Scientist: What surface does this minibinder cover on its target, a putative restriction endonuclease domain-containing protein from Streptomycetaceae?

The target sequence is MTAIDDRAIQLFEQLEVPEGYKAELLRGDIVMMAGSDWVHNKIVQSVADQIPPARWDRLQTQDIAIPGEASEPQPGLVVLDPAAFEGPGRLIPAPAVTLVLEVVSRNSVDRDYRLKRSIYAAGGVPAYLVIDPLSGRCVLFTEPAGVGAAADYRVERISKFEEPIPLESLDVTLETSSFRTQP

The starting binder is MEKTKIKELQELFREAFKLKREERGQPELVIKRPNFDKLEELVKEWKRNGGSIEVVKKFLELARD

Colleague: It covers a helix near the target's N-terminus, the following loop and an exposed strand edge. The structures and binding changes here are all computed predictions, not observations. Each mutant is built on and compared with the template, the best design so far.

Scientist: What do the binder edits P27G, I31K and F36E do together?

Colleague: They are predicted to be very damaging, leaving no reliable pose. In the template, loop residue P27 grazes the target, I31 pairs with the target's I30, and F36 covers its R7, A8 and L11. Introducing charges at this partly nonpolar surface may be costly, but no edit is isolated.

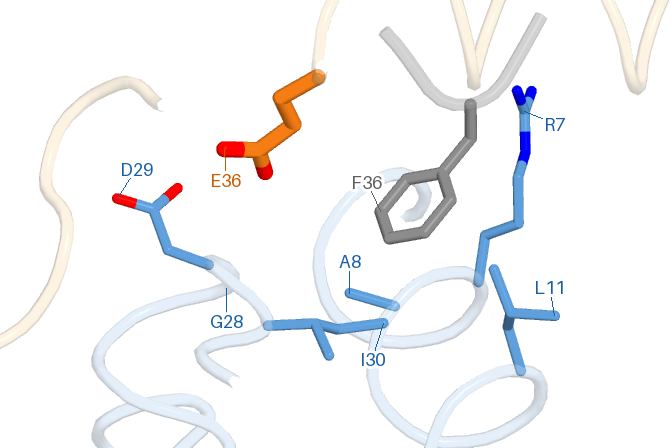
F36E, overlaid on the earlier pose near target R7, A8 and L11, with the old side chain gray, the new orange and target residues blue. In every panel, a dashed line is a polar contact in that particular model; the description keeps to bonds found in a majority of the models.

Scientist: And F17V, in the binder's first helix?

Colleague: Predicted binding is essentially unchanged. The ring touches the target's P18, Y21 and M32, whereas valine reaches only Y21. Neighboring binder residues may compensate. The template stays.

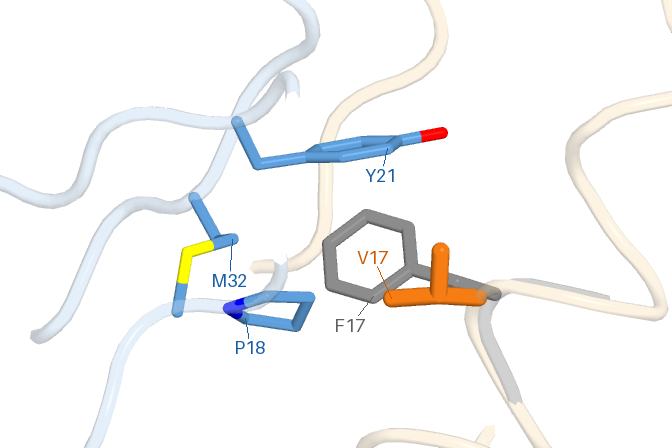
F17V beside target P18, Y21 and M32.

Scientist: What about R21P, further along that helix?

Colleague: It is predicted to be tolerated, though not adopted. Proline gives up arginine's hydrogen bond and packing with the target's Y21, so these seem dispensable here.

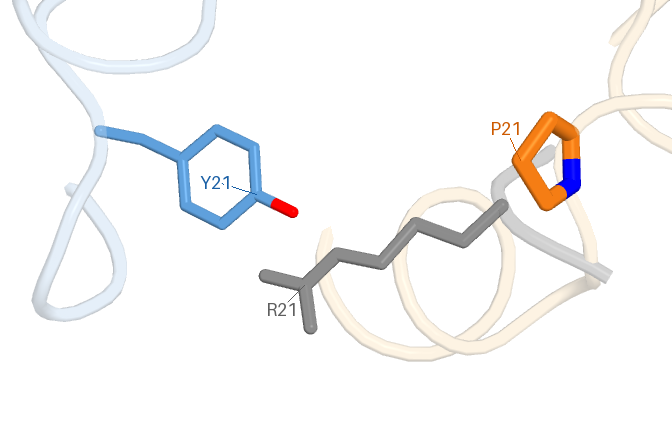
R21P beside target Y21.

Scientist: How does Q10N fare, also in the first helix?

Colleague: Predicted affinity rises. Glutamine hydrogen-bonds to the backbone of the target's Q14; asparagine bonds to that of E16 and adds packing on L15. The shorter amide probably fits this loop more closely. This becomes the template.

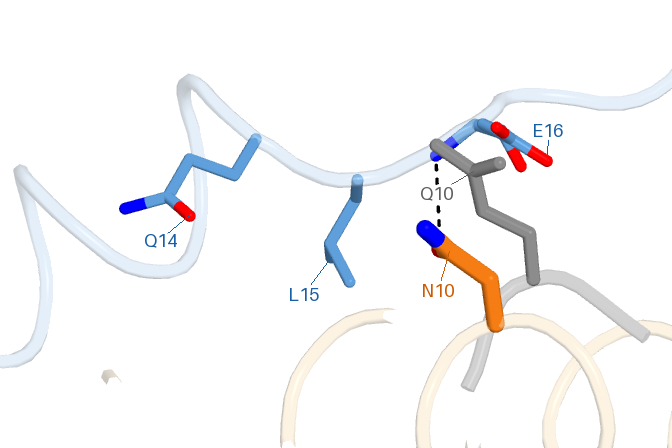
Q10N beside target Q14, L15 and E16.

Scientist: What about L29E with R33M?

Colleague: Predicted binding is reduced. Binder strand position 29 switches its backbone partner from the target's M32 to A34. Loop position 33 loses its salt bridge to the target's D5 and pairs with I30. The strand appears to slip, though either edit could be responsible.

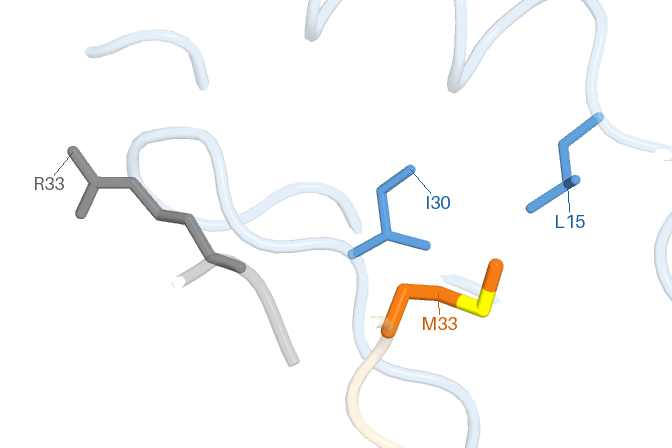
R33M near target L15 and I30, with the old binder overlaid on the new pose.

Scientist: And L9F with F13N, both in the first helix?

Colleague: The pair comes out ahead in the prediction. F9 keeps leucine's contacts with the target's L11 and L15, while N13 keeps M32 but releases L15. The binder's I6 now reaches L11 too. Relocating the ring may improve packing, but the edits share the credit, and both carry forward.

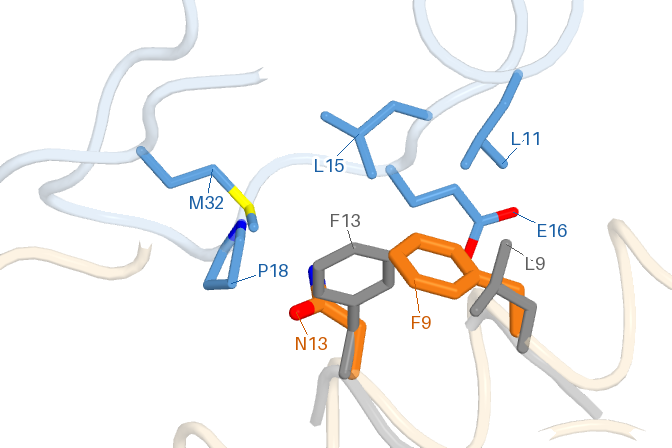
L9F and F13N near target L11, L15 and M32.

Scientist: What happens with F9W?

Colleague: Predicted affinity falls sharply. Tryptophan still touches the target's L11 and L15, while the binder's E40 loses packing on R7. The contacts explain little; the larger ring may fit poorly.

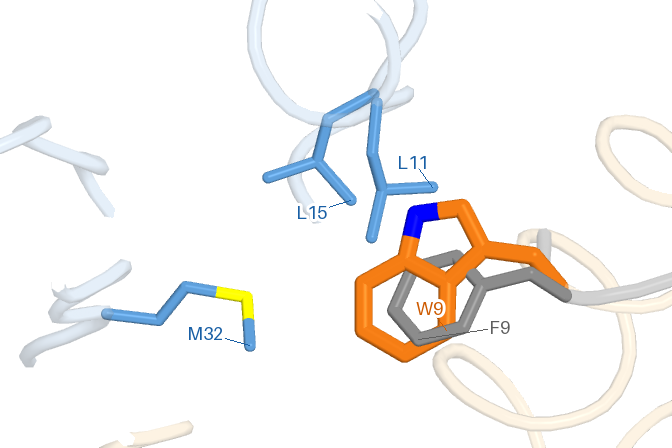
F9W beside target L11 and L15.

Scientist: How about I6L with E28T?

Colleague: Predicted binding holds steady, so the template stays. In the first helix, leucine preserves packing on the target's L11 and Q14. In the loop, threonine keeps the target's M33 but loses N107 and the R111 salt bridge. The binder's D65 picks up R111, perhaps compensating.

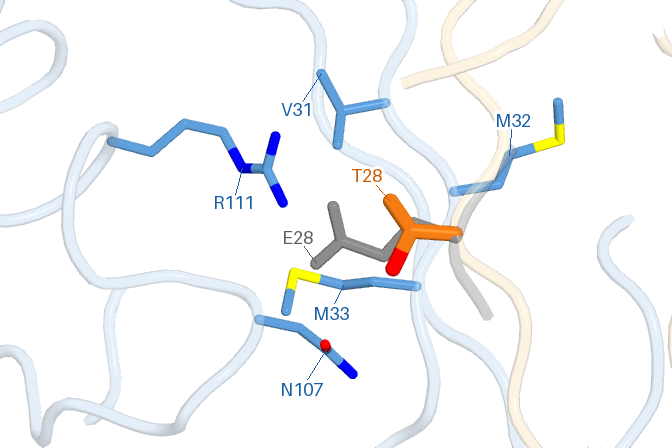
E28T near target M33, N107 and R111.

Scientist: And F36L, in the second helix?

Colleague: Predicted affinity is lower. Leucine keeps the target's R7 and A8 but no longer reaches L11 or I30, plausibly leaving nonpolar surface uncovered.

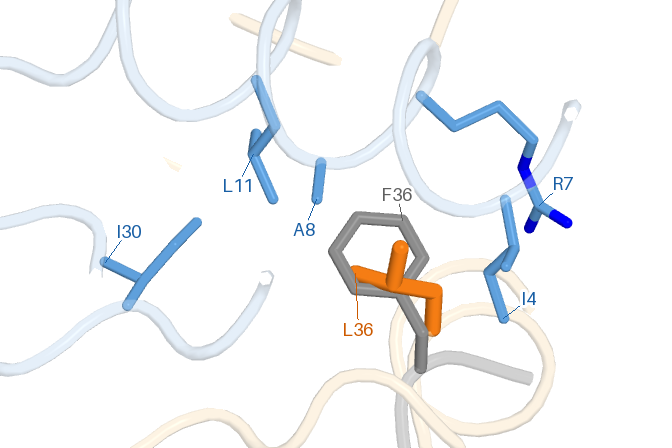
F36L near target R7, A8, L11 and I30.

Scientist: What does F17V do on the current template?

Colleague: Here it is predicted to be severely damaging. Valine touches the target's P18 and Y21 but misses M32. This template lacks the binder's F13, so I infer that the ring at 17 has become harder to spare.

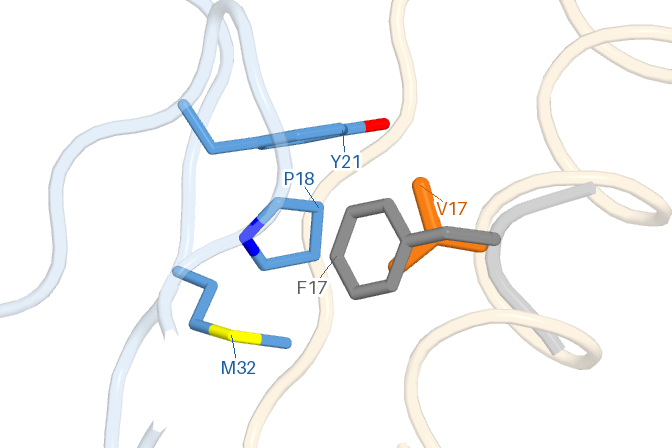
F17V with target P18, Y21 and M32.

Scientist: What about Q26F, V30T and E40P?

Colleague: That mutant comes out behind in the prediction. Loop position 26 loses the target's A34, while T30 in the strand keeps V31 and adds D29. P40 forfeits packing and a salt bridge with the target's R7 and may distort the second helix. Their effects cannot be separated.

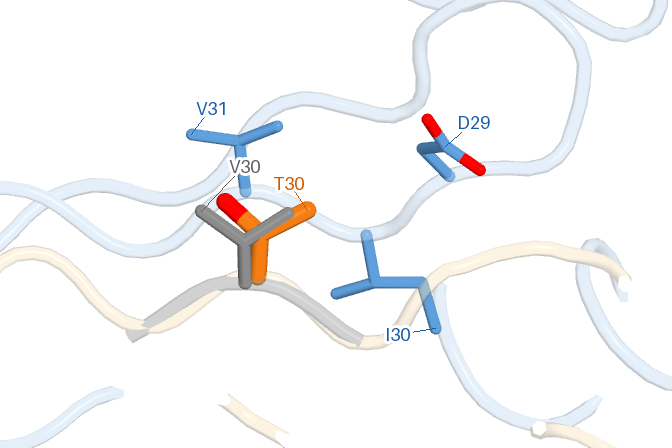
V30T beside target D29, I30 and V31.

Scientist: And P27D, V30I and I31V?

Colleague: Predicted affinity drops. Position 27 still only brushes the target's Y21, and position 30 still rests on its V31. The shorter valine at 31 keeps backbone pairing with the target's I30 but loses M32, which may contribute.

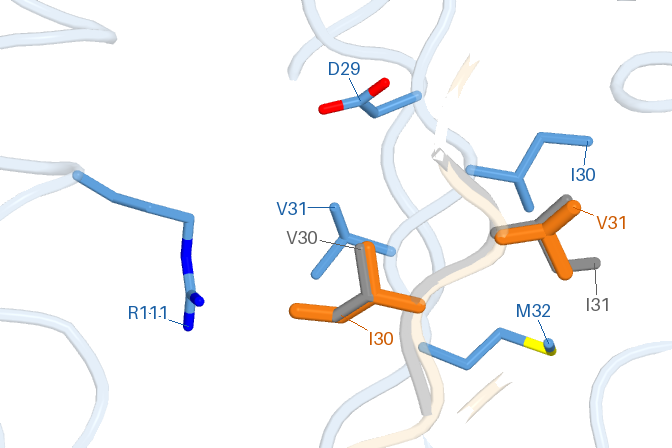
V30I and I31V along target I30, V31 and M32.

Scientist: How do P27G, P34E and F36L fare?

Colleague: They are predicted to be advantageous, and all enter the template. In the loops, G27 just grazes the target's N107 and E34 its I4, while L36 again loses L11 and I30. Since F36L alone reduces predicted binding, replacing one or both prolines presumably offsets it, perhaps by relaxing the backbone. The contacts don't show how.

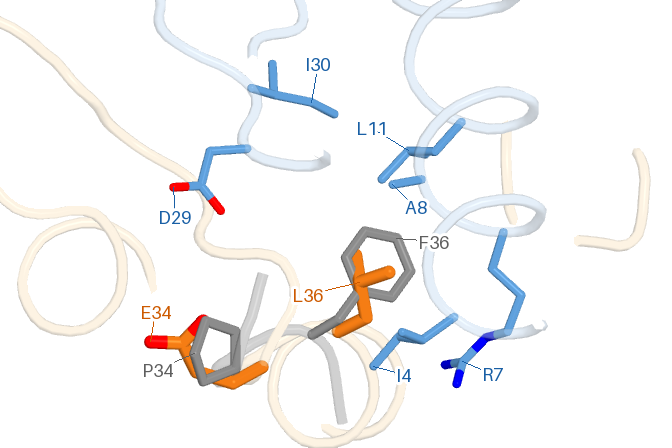
P34E and F36L near target I4, R7 and A8.

Scientist: What about N10T, F17I and L36W?

Colleague: Predicted binding is greatly reduced. N10, which in this template hydrogen-bonds to the backbone of both the target's Q14 and E16, becomes a threonine that bonds to neither. I17 misses the target's M32, and W36 trades A8 for L11. Any of these could matter.

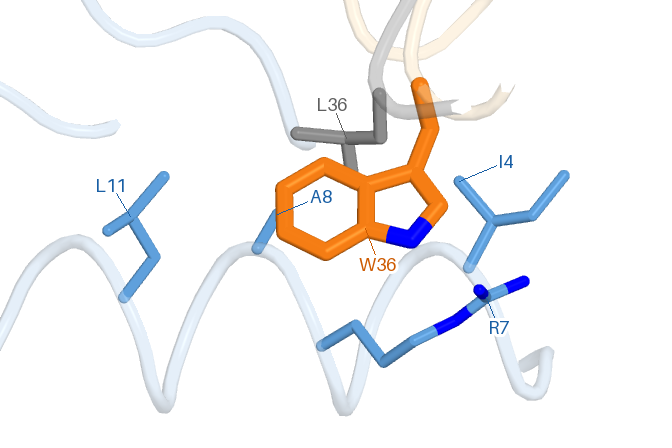
L36W near target R7, A8 and L11.

Scientist: And L29F with R64Q?

Colleague: Predicted affinity is about level, so neither is kept. F29 retains backbone pairing with the target's M32 and packs against it, but the binder's N13 and I31 lose that contact, suggesting an even trade. Near the binder's C-terminus, position 64 has no lasting contact either way.

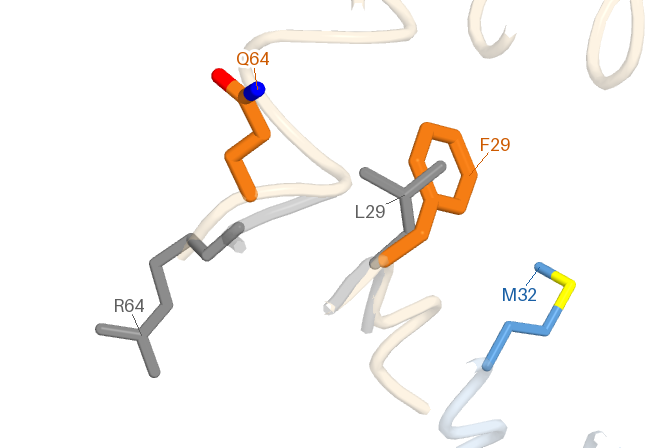
L29F and R64Q, with target M32.

Scientist: What does N10F do?

Colleague: It comes out far behind in the prediction. The ring packs on the target's L15 and E16 but cannot make asparagine's hydrogen bonds, and the binder's R14 loses its salt bridge to E16. Packing alone seems insufficient here.

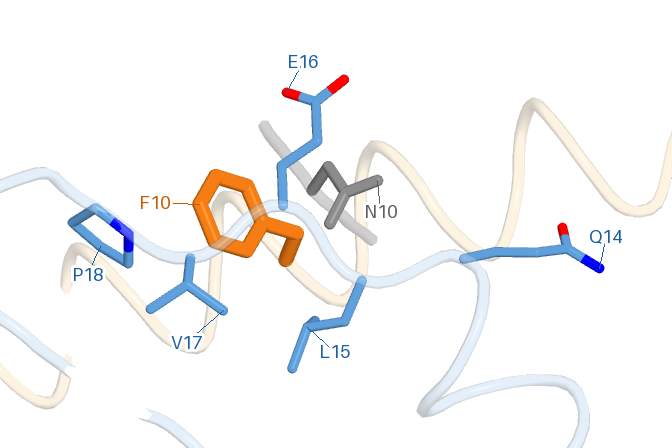
N10F beside target Q14, L15 and E16.

Scientist: And N10D?

Colleague: Predicted affinity is much lower. Aspartate keeps a hydrogen bond to the target's E16 backbone but loses Q14 and L15. It also puts negative charge beside E16, probably causing repulsion.

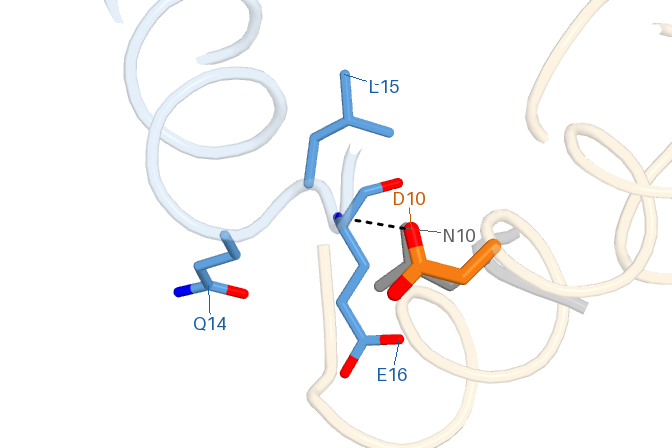
N10D beside target Q14, L15 and E16.

Scientist: What about N10H, F17V and L29F?

Colleague: Predicted binding is sharply reduced. Histidine preserves asparagine's hydrogen bonds and packing. F29 packs on the target's M32, but V17 and the binder's I31 lose it. F17V is a plausible cause, given its effect alone once F13 is gone, though histidine's bulk may also matter.

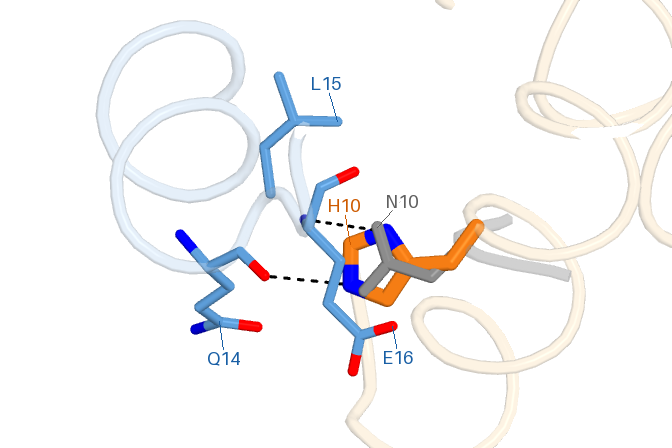
N10H beside target Q14, L15 and E16.

Scientist: Which design is best overall?

Colleague: The template carrying L9F, Q10N, F13N, P27G, P34E and F36L. Its predicted binding is far better than the starting binder's, with a confidently modelled interface.

Its sequence is MEKTKIKEFNELNREAFKLKREERGQGELVIKRENLDKLEELVKEWKRNGGSIEVVKKFLELARD

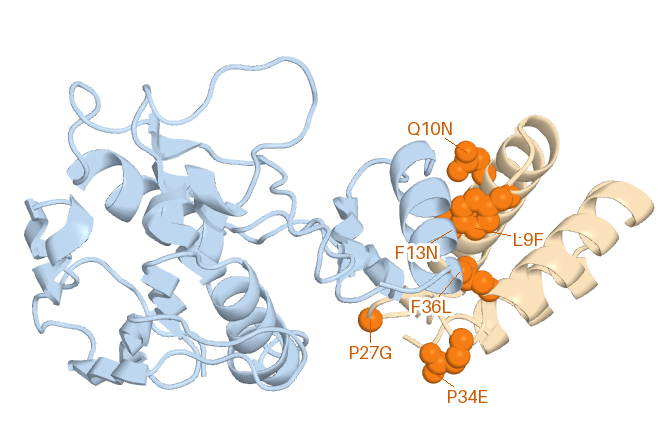
The final complex, with the target pale blue, the binder pale orange and side chains that differ from the start as orange spheres.

Scientist: So what does this target want from a binder?

Colleague: In the binder's first helix, the predictions favor phenylalanine at 9 over the target's L11 and L15, and a short neutral amide at 10 to hydrogen-bond with its Q14 and E16 backbone. With asparagine at 13, they favor phenylalanine at 17 across the target's P18, Y21 and M32.

Binder positions 29 to 31, nonpolar in the best design, pair with the target's I30 to M32 strand. The binder's R14 and R33 form salt bridges with the target's E16 and D5, and its D37 and E40 with R7, though none is tested alone. Position 36 offers nonpolar packing on the target's R7 and A8, with leucine favored only alongside the loop edits at 27 and 34.

The predictions argue against tryptophan at 9, phenylalanine or aspartate at 10, and valine at 17 once F13 is gone. More tentatively, they discourage charges at 29 and 31. An edit tolerated on one template can be costly on another.